Mutations in an antibody Fv against a lysidine-tRNA(Ile) synthetase domain protein

The target was a lysidine-tRNA(Ile) synthetase C-terminal domain-containing protein from Gammaproteobacteria.

Target sequence: MWRLADGELHRAAGRVWWLSGIWLQPVDGRLQWLDPQKPLLLPGNGQVSFPGPVPTGSLHIRYRQGGEIMHLAGRGHRDLKRLLNESGLPGFVRGRLPLLYQDDRLLAVANLPALATNPRVAGHCNGCHQPAIKV

Starting Fv, numbered sequentially along each chain: VH: EVQLVESGGGLVQPGGSLRLSCAASGFTFSSYDMNWVRQAPGKGLEWVSWIFRSGGLAYYADSVKGRFTISRDNAKNSLSLQMNSLRDEDTAVYYCARDDDDDDGNGLDVWGQGTTVTVSS VL: DIQMTQSPSSVSASVGDRVTITCRASQGIYSNLAWYQQKPGKAPKFLIYAASTLQSGVPSRFSGSGSGTDFTLTISSLQPEDFATYYCLQGHQDTITFGGGTKVEIK

Co-folded model of the target and the binder:
Amino acid sequence: MWRLADGELHRAAGRVWWLSGIWLQPVDGRLQWLDPQKPLLLPGNGQVSFPGPVPTGSLHIRYRQGGEIMHLAGRGHRDLKRLLNESGLPGFVRGRLPLLYQDDRLLAVANLPALATNPRVAGHCNGCHQPAIKV
Amino acid sequence: EVQLVESGGGLVQPGGSLRLSCAASGFTFSSYDMNWVRQAPGKGLEWVSWIFRSGGLAYYADSVKGRFTISRDNAKNSLSLQMNSLRDEDTAVYYCARDDDDDDGNGLDVWGQGTTVTVSS
Amino acid sequence: DIQMTQSPSSVSASVGDRVTITCRASQGIYSNLAWYQQKPGKAPKFLIYAASTLQSGVPSRFSGSGSGTDFTLTISSLQPEDFATYYCLQGHQDTITFGGGTKVEIK
Repeated sequence: MWRLADGELHRAAGRVWWLSGIWLQPVDGRLQWLDPQKPLLLPGNGQVSFPGPVPTGSLHIRYRQGGEIMHLAGRGHRDLKRLLNESGLPGFVRGRLPLLYQDDRLLAVANLPALATNPRVAGHCNGCHQPAIKV
Repeated sequence: EVQLVESGGGLVQPGGSLRLSCAASGFTFSSYDMNWVRQAPGKGLEWVSWIFRSGGLAYYADSVKGRFTISRDNAKNSLSLQMNSLRDEDTAVYYCARDDDDDDGNGLDVWGQGTTVTVSS
Repeated sequence: DIQMTQSPSSVSASVGDRVTITCRASQGIYSNLAWYQQKPGKAPKFLIYAASTLQSGVPSRFSGSGSGTDFTLTISSLQPEDFATYYCLQGHQDTITFGGGTKVEIK
């Protein structure tokens, strides 16, 4: 990673990635999702919604801190870091992925529909921008 | 100083059992996944097993599945490998290795100096 | 399991030479590849992660490149302390696989 005056350059996945604007700023915290039928605004990170059926129970959004486990149908419990490796996502974007929780159970990773406990509970994050890609 | 120190190696007959230990210090042990990696004399590195930081999930190489059990005691900062039904091909130096906590990392960033297991009749 | 084919198995080189080592995965692993250096009687040393990112404290003469199935470790100007065996590692799935190693020897 190289820091420049107006952004950062990262090398990952055989590409050079340019991070600027809000991608340079960390996101954190827990956000309760009191009405899952409406999108939830994420401070500095767009909004998250369910294009399909709304899950039941007490819902909230977290961001990665390491050591997350997800249960996947047909695969059982799996370490989230390895699941994200399988998805090809560069490490520098993983910290901004919204993680949908019910109580202490990770249900879905926004914008990664294969990473949902139930395929019908796939979350979607609008405004979670990808870094610019130089090919 | 981040350190990993393996112990429990020795000479054992085929079909025997041995338990390896790894003492961790200088970091928050319960925050890191852990691995065992072995190296037969004059050969390359072979991953053996991985255990999740809580101890509730583990993976094994096919060559040891069903014979080896990885475990951890986070209160004692220790990692263990129970090795049963040992075979000649299990002869190796066994390394304890810390999984990288960084999302950018997909490697083993801290290693012990190893403990030697010799399986011989 | 993902097979990692490393080549060459050995290379003889002089101080100052450019050394190139390759690793090929049996399936796509994106950039989920690391490089290690091991000297005789010592534990491996972590050099490169995510295919191309240098670990802290690793000299800039080391570089990694590639994605998908084909990966390269390059030492731009070989130093006396670089004579060692080098391994690649894939961490793409539940299991981890090392390459067979490349021994870099004094010519």

The binding outcomes rested on modelled structures, so both were computed rather than measured.

Mutant 1. Heavy D33H with light T95A was set against the starting design, and its predicted binding was about the same. Histidine removed a negative charge near target D79, while alanine gave up a marginal contact with target R82. Elsewhere, heavy D103 gained a salt bridge to target R94 and light D94 lost one to target R75, so gains and losses may have cancelled. The starting sequence remained the working design.

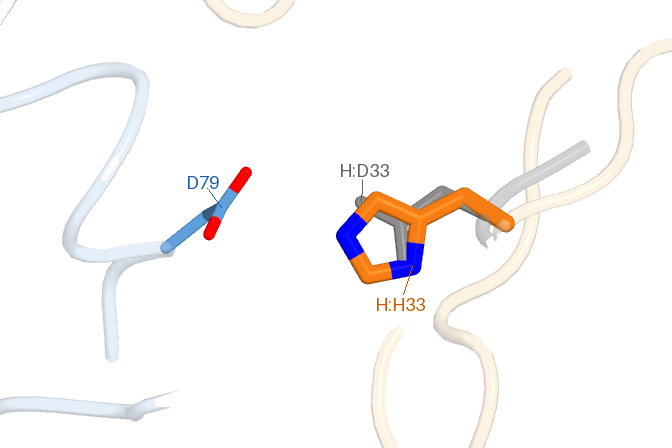
Heavy D33H beside target D79, with the old side chain in gray, the new one in orange and the target residue in blue. Each close-up shows one of several predicted models, with close polar atoms joined by dashes; only those that persist from model to model count as bonds in the text.

Mutant 2. Heavy D103Q was predicted to leave the antibody about as able to bind. The aspartate had rested against target R64, G91 and R94 and formed a salt bridge with R64, whereas glutamine only grazed target K81. The contacts did not explain why these losses cost so little. The mutation was not kept.

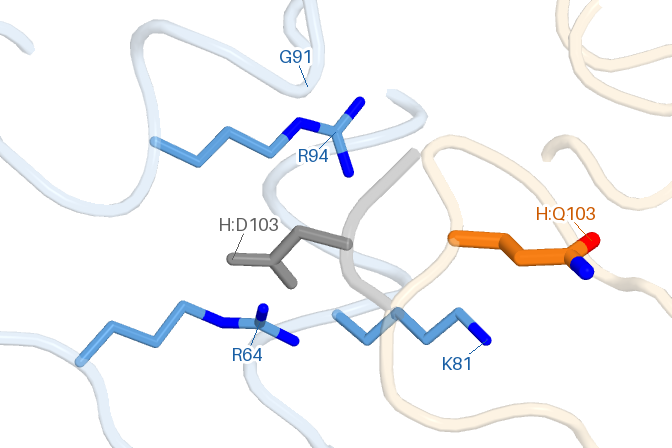
Heavy D103Q with target R64, K81, G91 and R94.

Mutant 3. When introduced into the working design, heavy Y59I had little effect on modelled binding. The tyrosine, in CDR-H2, had lain against target R78 and R82, while the shorter isoleucine made no lasting contact. The ring's packing therefore seemed dispensable in this background, although tyrosine was retained.

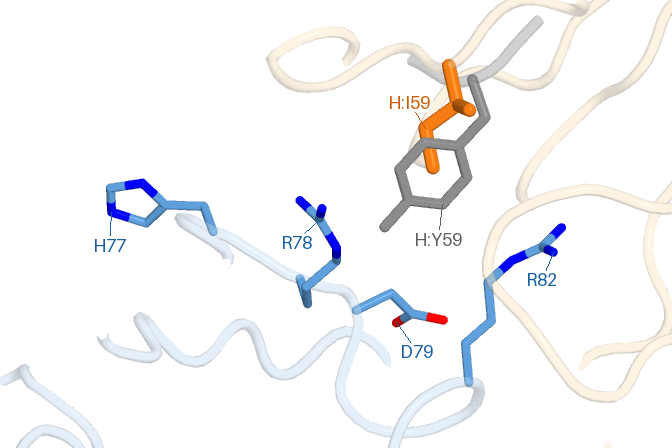
Heavy Y59I with target H77, R78, D79 and R82.

Mutant 4. Light Q93A was compared with the working design and proved similar in computed binding. This CDR-L3 residue hydrogen-bonded to target R82 through its backbone, and alanine did the same, which probably explained the tolerance. Glutamine stayed in place.

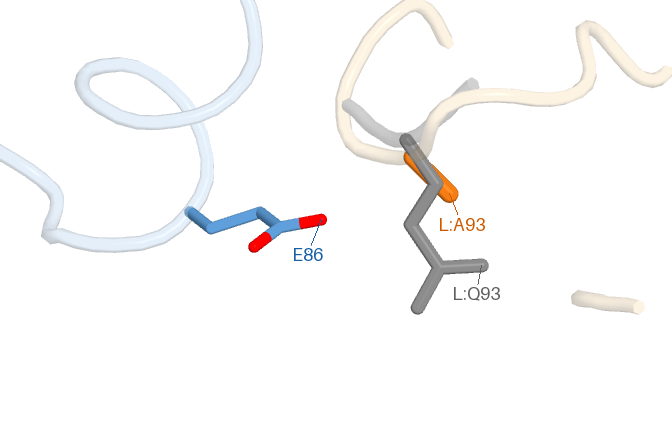
Light Q93A beside target E86.

Mutant 5. Heavy D102S with light H92F was predicted to leave the antibody better able to bind. In CDR-H3, serine preserved the backbone hydrogen bond to target K81. In CDR-L3, histidine had contacted only target E86, whereas phenylalanine lay across the helical residues N85 and E86 and made a backbone hydrogen bond to N85. Light Q93 also gained a hydrogen bond to target E86, though some contacts elsewhere lapsed. Fuller coverage of the helix was a plausible cause, but neither mutation was tested alone. Both entered the working design.

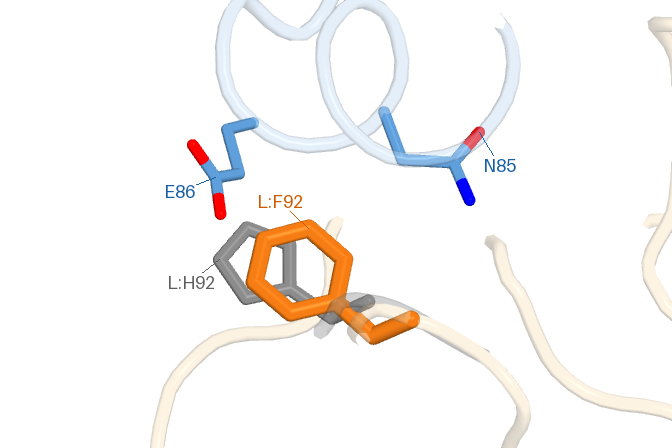
Light H92F with target N85 and E86.

Mutant 6. Introduced together, heavy N106W and light N32T severely impaired predicted binding. Both asparagines had met target N85, the heavy one through a hydrogen bond and the light one through packing. The mutant could not be placed reliably on the target, so its contacts were unknown. A bulky tryptophan may have crowded this polar site, but the threonine could also have been responsible. The pair was discarded.

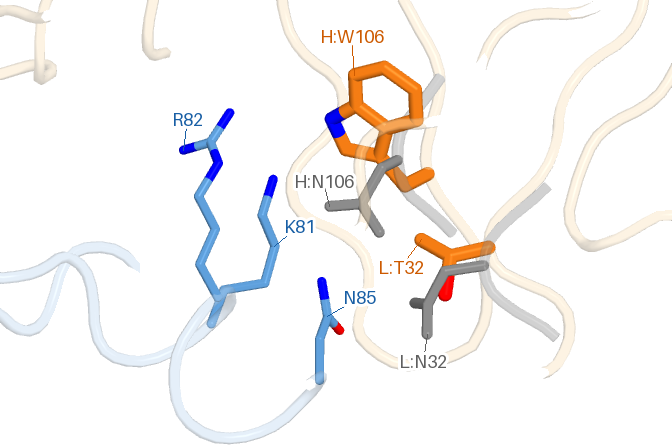
Heavy N106W and light N32T with target K81, R82 and N85.

Mutant 7. Light F92H with light I96D was set against the working design, and modelled binding was essentially unchanged. The returning histidine kept contact with target E86 but lost N85. Aspartate formed a salt bridge with target R82, which isoleucine had scarcely reached, while heavy D99 lost its own bridge to that arginine. These changes may have offset one another, and neither mutation was carried forward.

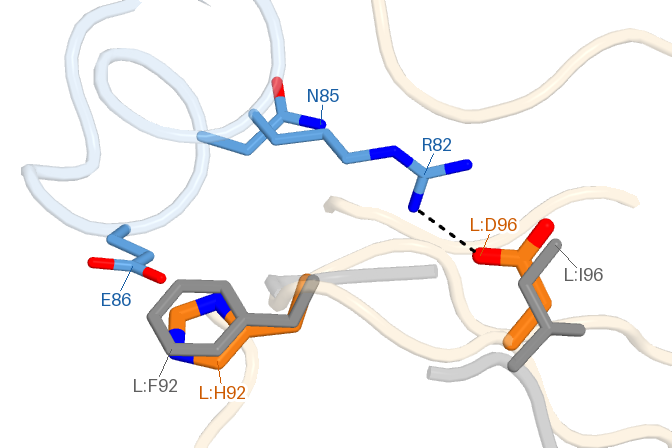
Light F92H and light I96D with target R82, N85 and E86.

Mutant 8. Light Q93D was expected to leave the antibody less able to bind. The backbone hydrogen bond to target R82 survived, but glutamine's hydrogen bond and packing with target E86 did not. Alanine had been tolerated here, albeit before those contacts formed, so the penalty may have reflected both their loss and repulsion between neighbouring carboxylates. Glutamine was retained.

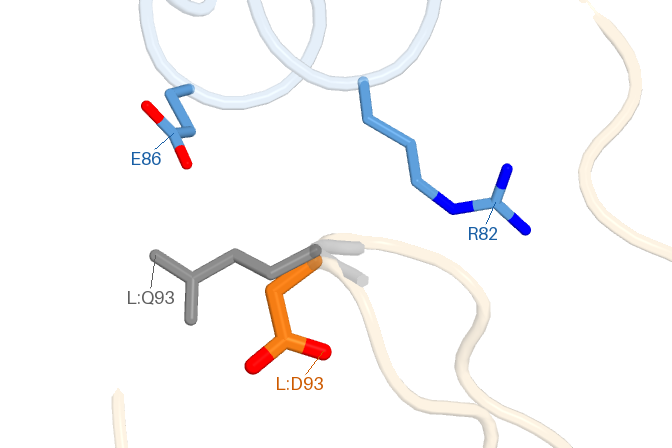
Light Q93D with target R82 and E86.

Mutant 9. When introduced into CDR-H2, heavy F52I greatly improved predicted binding. Isoleucine touched the same target residues as phenylalanine, G67 and I69, and the differences appeared nearby. Heavy R53 now reached target G66, heavy L57 reached target D79, and heavy Y59 hydrogen-bonded to the backbone of that aspartate. The smaller side chain probably let CDR-H2 settle closer to the target's loop and strands. The mutation joined the working design.

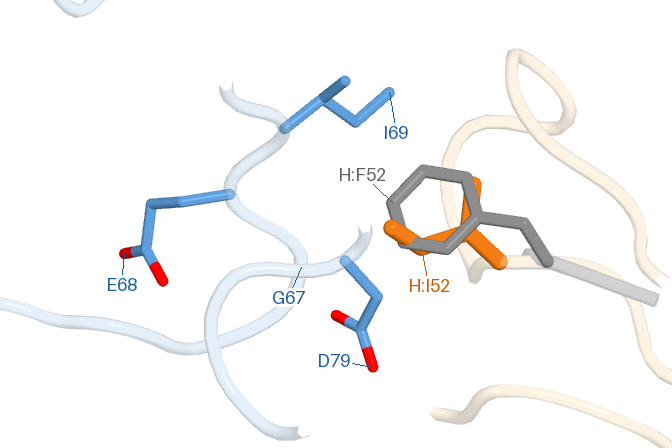
Heavy F52I with target G67, E68, I69 and D79.

Mutant 10. Heavy L57A with light F92Y was compared with the new working design, and its computed binding was far inferior. Leucine had spanned target I69, H77, R78 and D79, while alanine merely brushed I69. Tyrosine reproduced the contacts of phenylalanine, although neighbouring light Q93 lost its backbone hydrogen bond to target R82. Lost packing against the strands seemed the likelier cause, but the two mutations were not separated. Neither was kept.

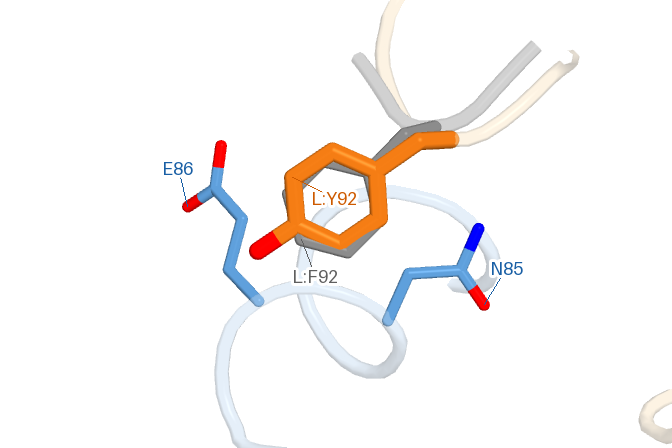
Light F92Y with target N85 and E86.

Mutant 11. Heavy I52N was predicted to leave binding much as it was. Asparagine still lay against target I69 and replaced packing on target G67 with a hydrogen bond to its backbone. Since a polar and a nonpolar residue served about equally, compact size seemed to matter more here than hydrophobicity. Isoleucine remained.

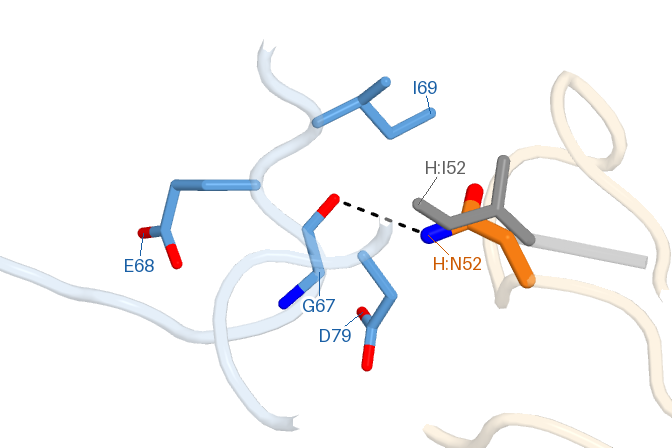
Heavy I52N with target G67, E68, I69 and D79.

Mutant 12. Placed in the working design, heavy G56A had no appreciable effect on modelled binding. Glycine and alanine each made only glancing contact with target I69, suggesting that the added methyl group found room but little to grip. It was not adopted.

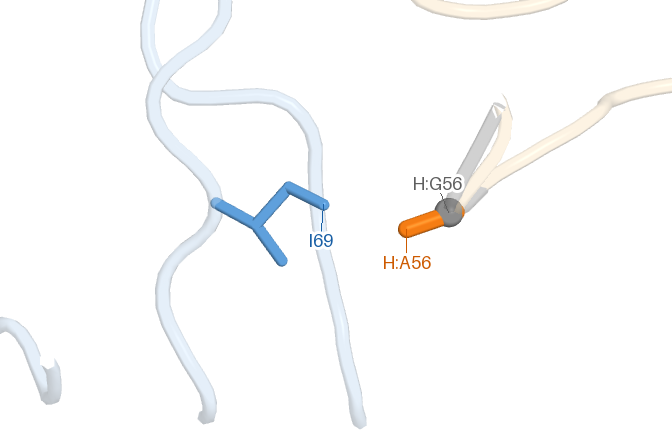
Heavy G56A beside target I69.

Mutant 13. Heavy W50L was set against the working design, and its predicted binding was weaker. Tryptophan had covered target D79 and R82, whereas leucine kept only a faint contact with R82. Heavy I52 picked up contact with target D79, apparently too little to replace a broad indole ring, a surface well suited to lying against arginine. Tryptophan was retained.

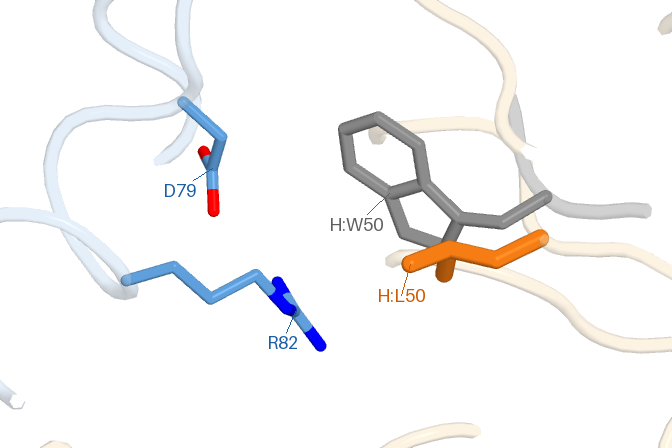
Heavy W50L with target D79 and R82.

Mutant 14. Light N32D was expected to leave the antibody about equally able to bind. By this stage the CDR-L1 asparagine only skimmed target N85, as did the similarly shaped aspartate. A new hydrogen bond from heavy N106 to target K81 brought no evident advantage, and the mutation was set aside.

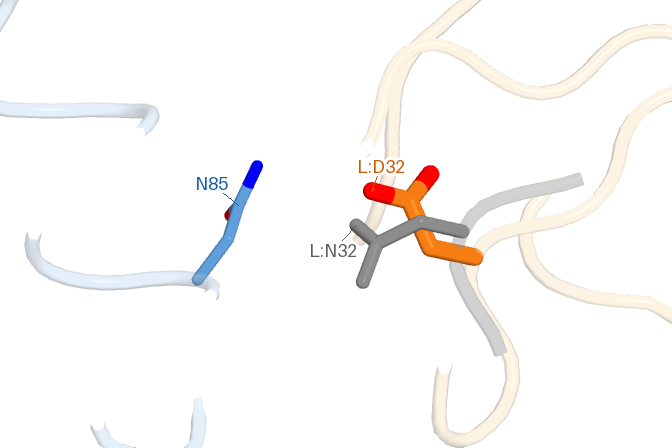
Light N32D beside target N85.

Mutant 15. Introduced together, heavy D103T and light F92I impaired computed binding. Threonine lost the aspartate's packing and salt bridges with target R64 and R94. Isoleucine still lay against target N85 and E86 but lacked the backbone hydrogen bond to N85. Either loss could have mattered, and the earlier tolerance of heavy D103Q cautioned against blaming charge alone. The pair was not kept.

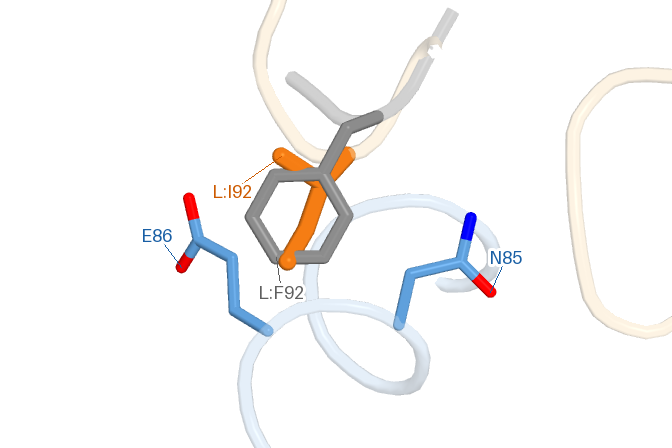
Light F92I with target N85 and E86.

The best design of the series carried heavy F52I, heavy D102S and light H92F. It was predicted to bind far better than the starting design, and its interface was modelled with moderate confidence.

Final sequence: VH: EVQLVESGGGLVQPGGSLRLSCAASGFTFSSYDMNWVRQAPGKGLEWVSWIIRSGGLAYYADSVKGRFTISRDNAKNSLSLQMNSLRDEDTAVYYCARDDDSDDGNGLDVWGQGTTVTVSS VL: DIQMTQSPSSVSASVGDRVTITCRASQGIYSNLAWYQQKPGKAPKFLIYAASTLQSGVPSRFSGSGSGTDFTLTISSLQPEDFATYYCLQGFQDTITFGGGTKVEIK

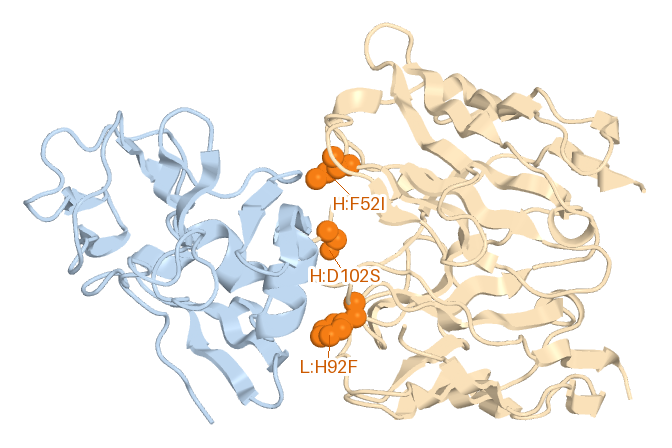
The whole final complex, with the target in pale blue, the antibody in pale orange and the side chains that differ from the start as orange spheres.

Against target G67, I69 and the strand from H77 to D79, the predictions favored a compact residue at heavy 52, either isoleucine or asparagine, alongside a broad tryptophan at heavy 50 and probably leucine at heavy 57. Along the target helix bearing K81, R82, N85 and E86, they favored phenylalanine at light 92 paired with serine at heavy 102, and a neutral residue such as glutamine at light 93. Aspartates at heavy 100, heavy 103 and light 94 met the target's basic residues, although none was shown to be essential.

The predictions disfavored phenylalanine at heavy 52, leucine at heavy 50 and a negative charge at light 93 beside target E86. They also disfavored three pairs whose effects remained unseparated: heavy N106W with light N32T, heavy L57A with light F92Y, and heavy D103T with light F92I. Overall, they appeared to reward a close fit of CDR-H2 and CDR-L3 more consistently than any single salt bridge.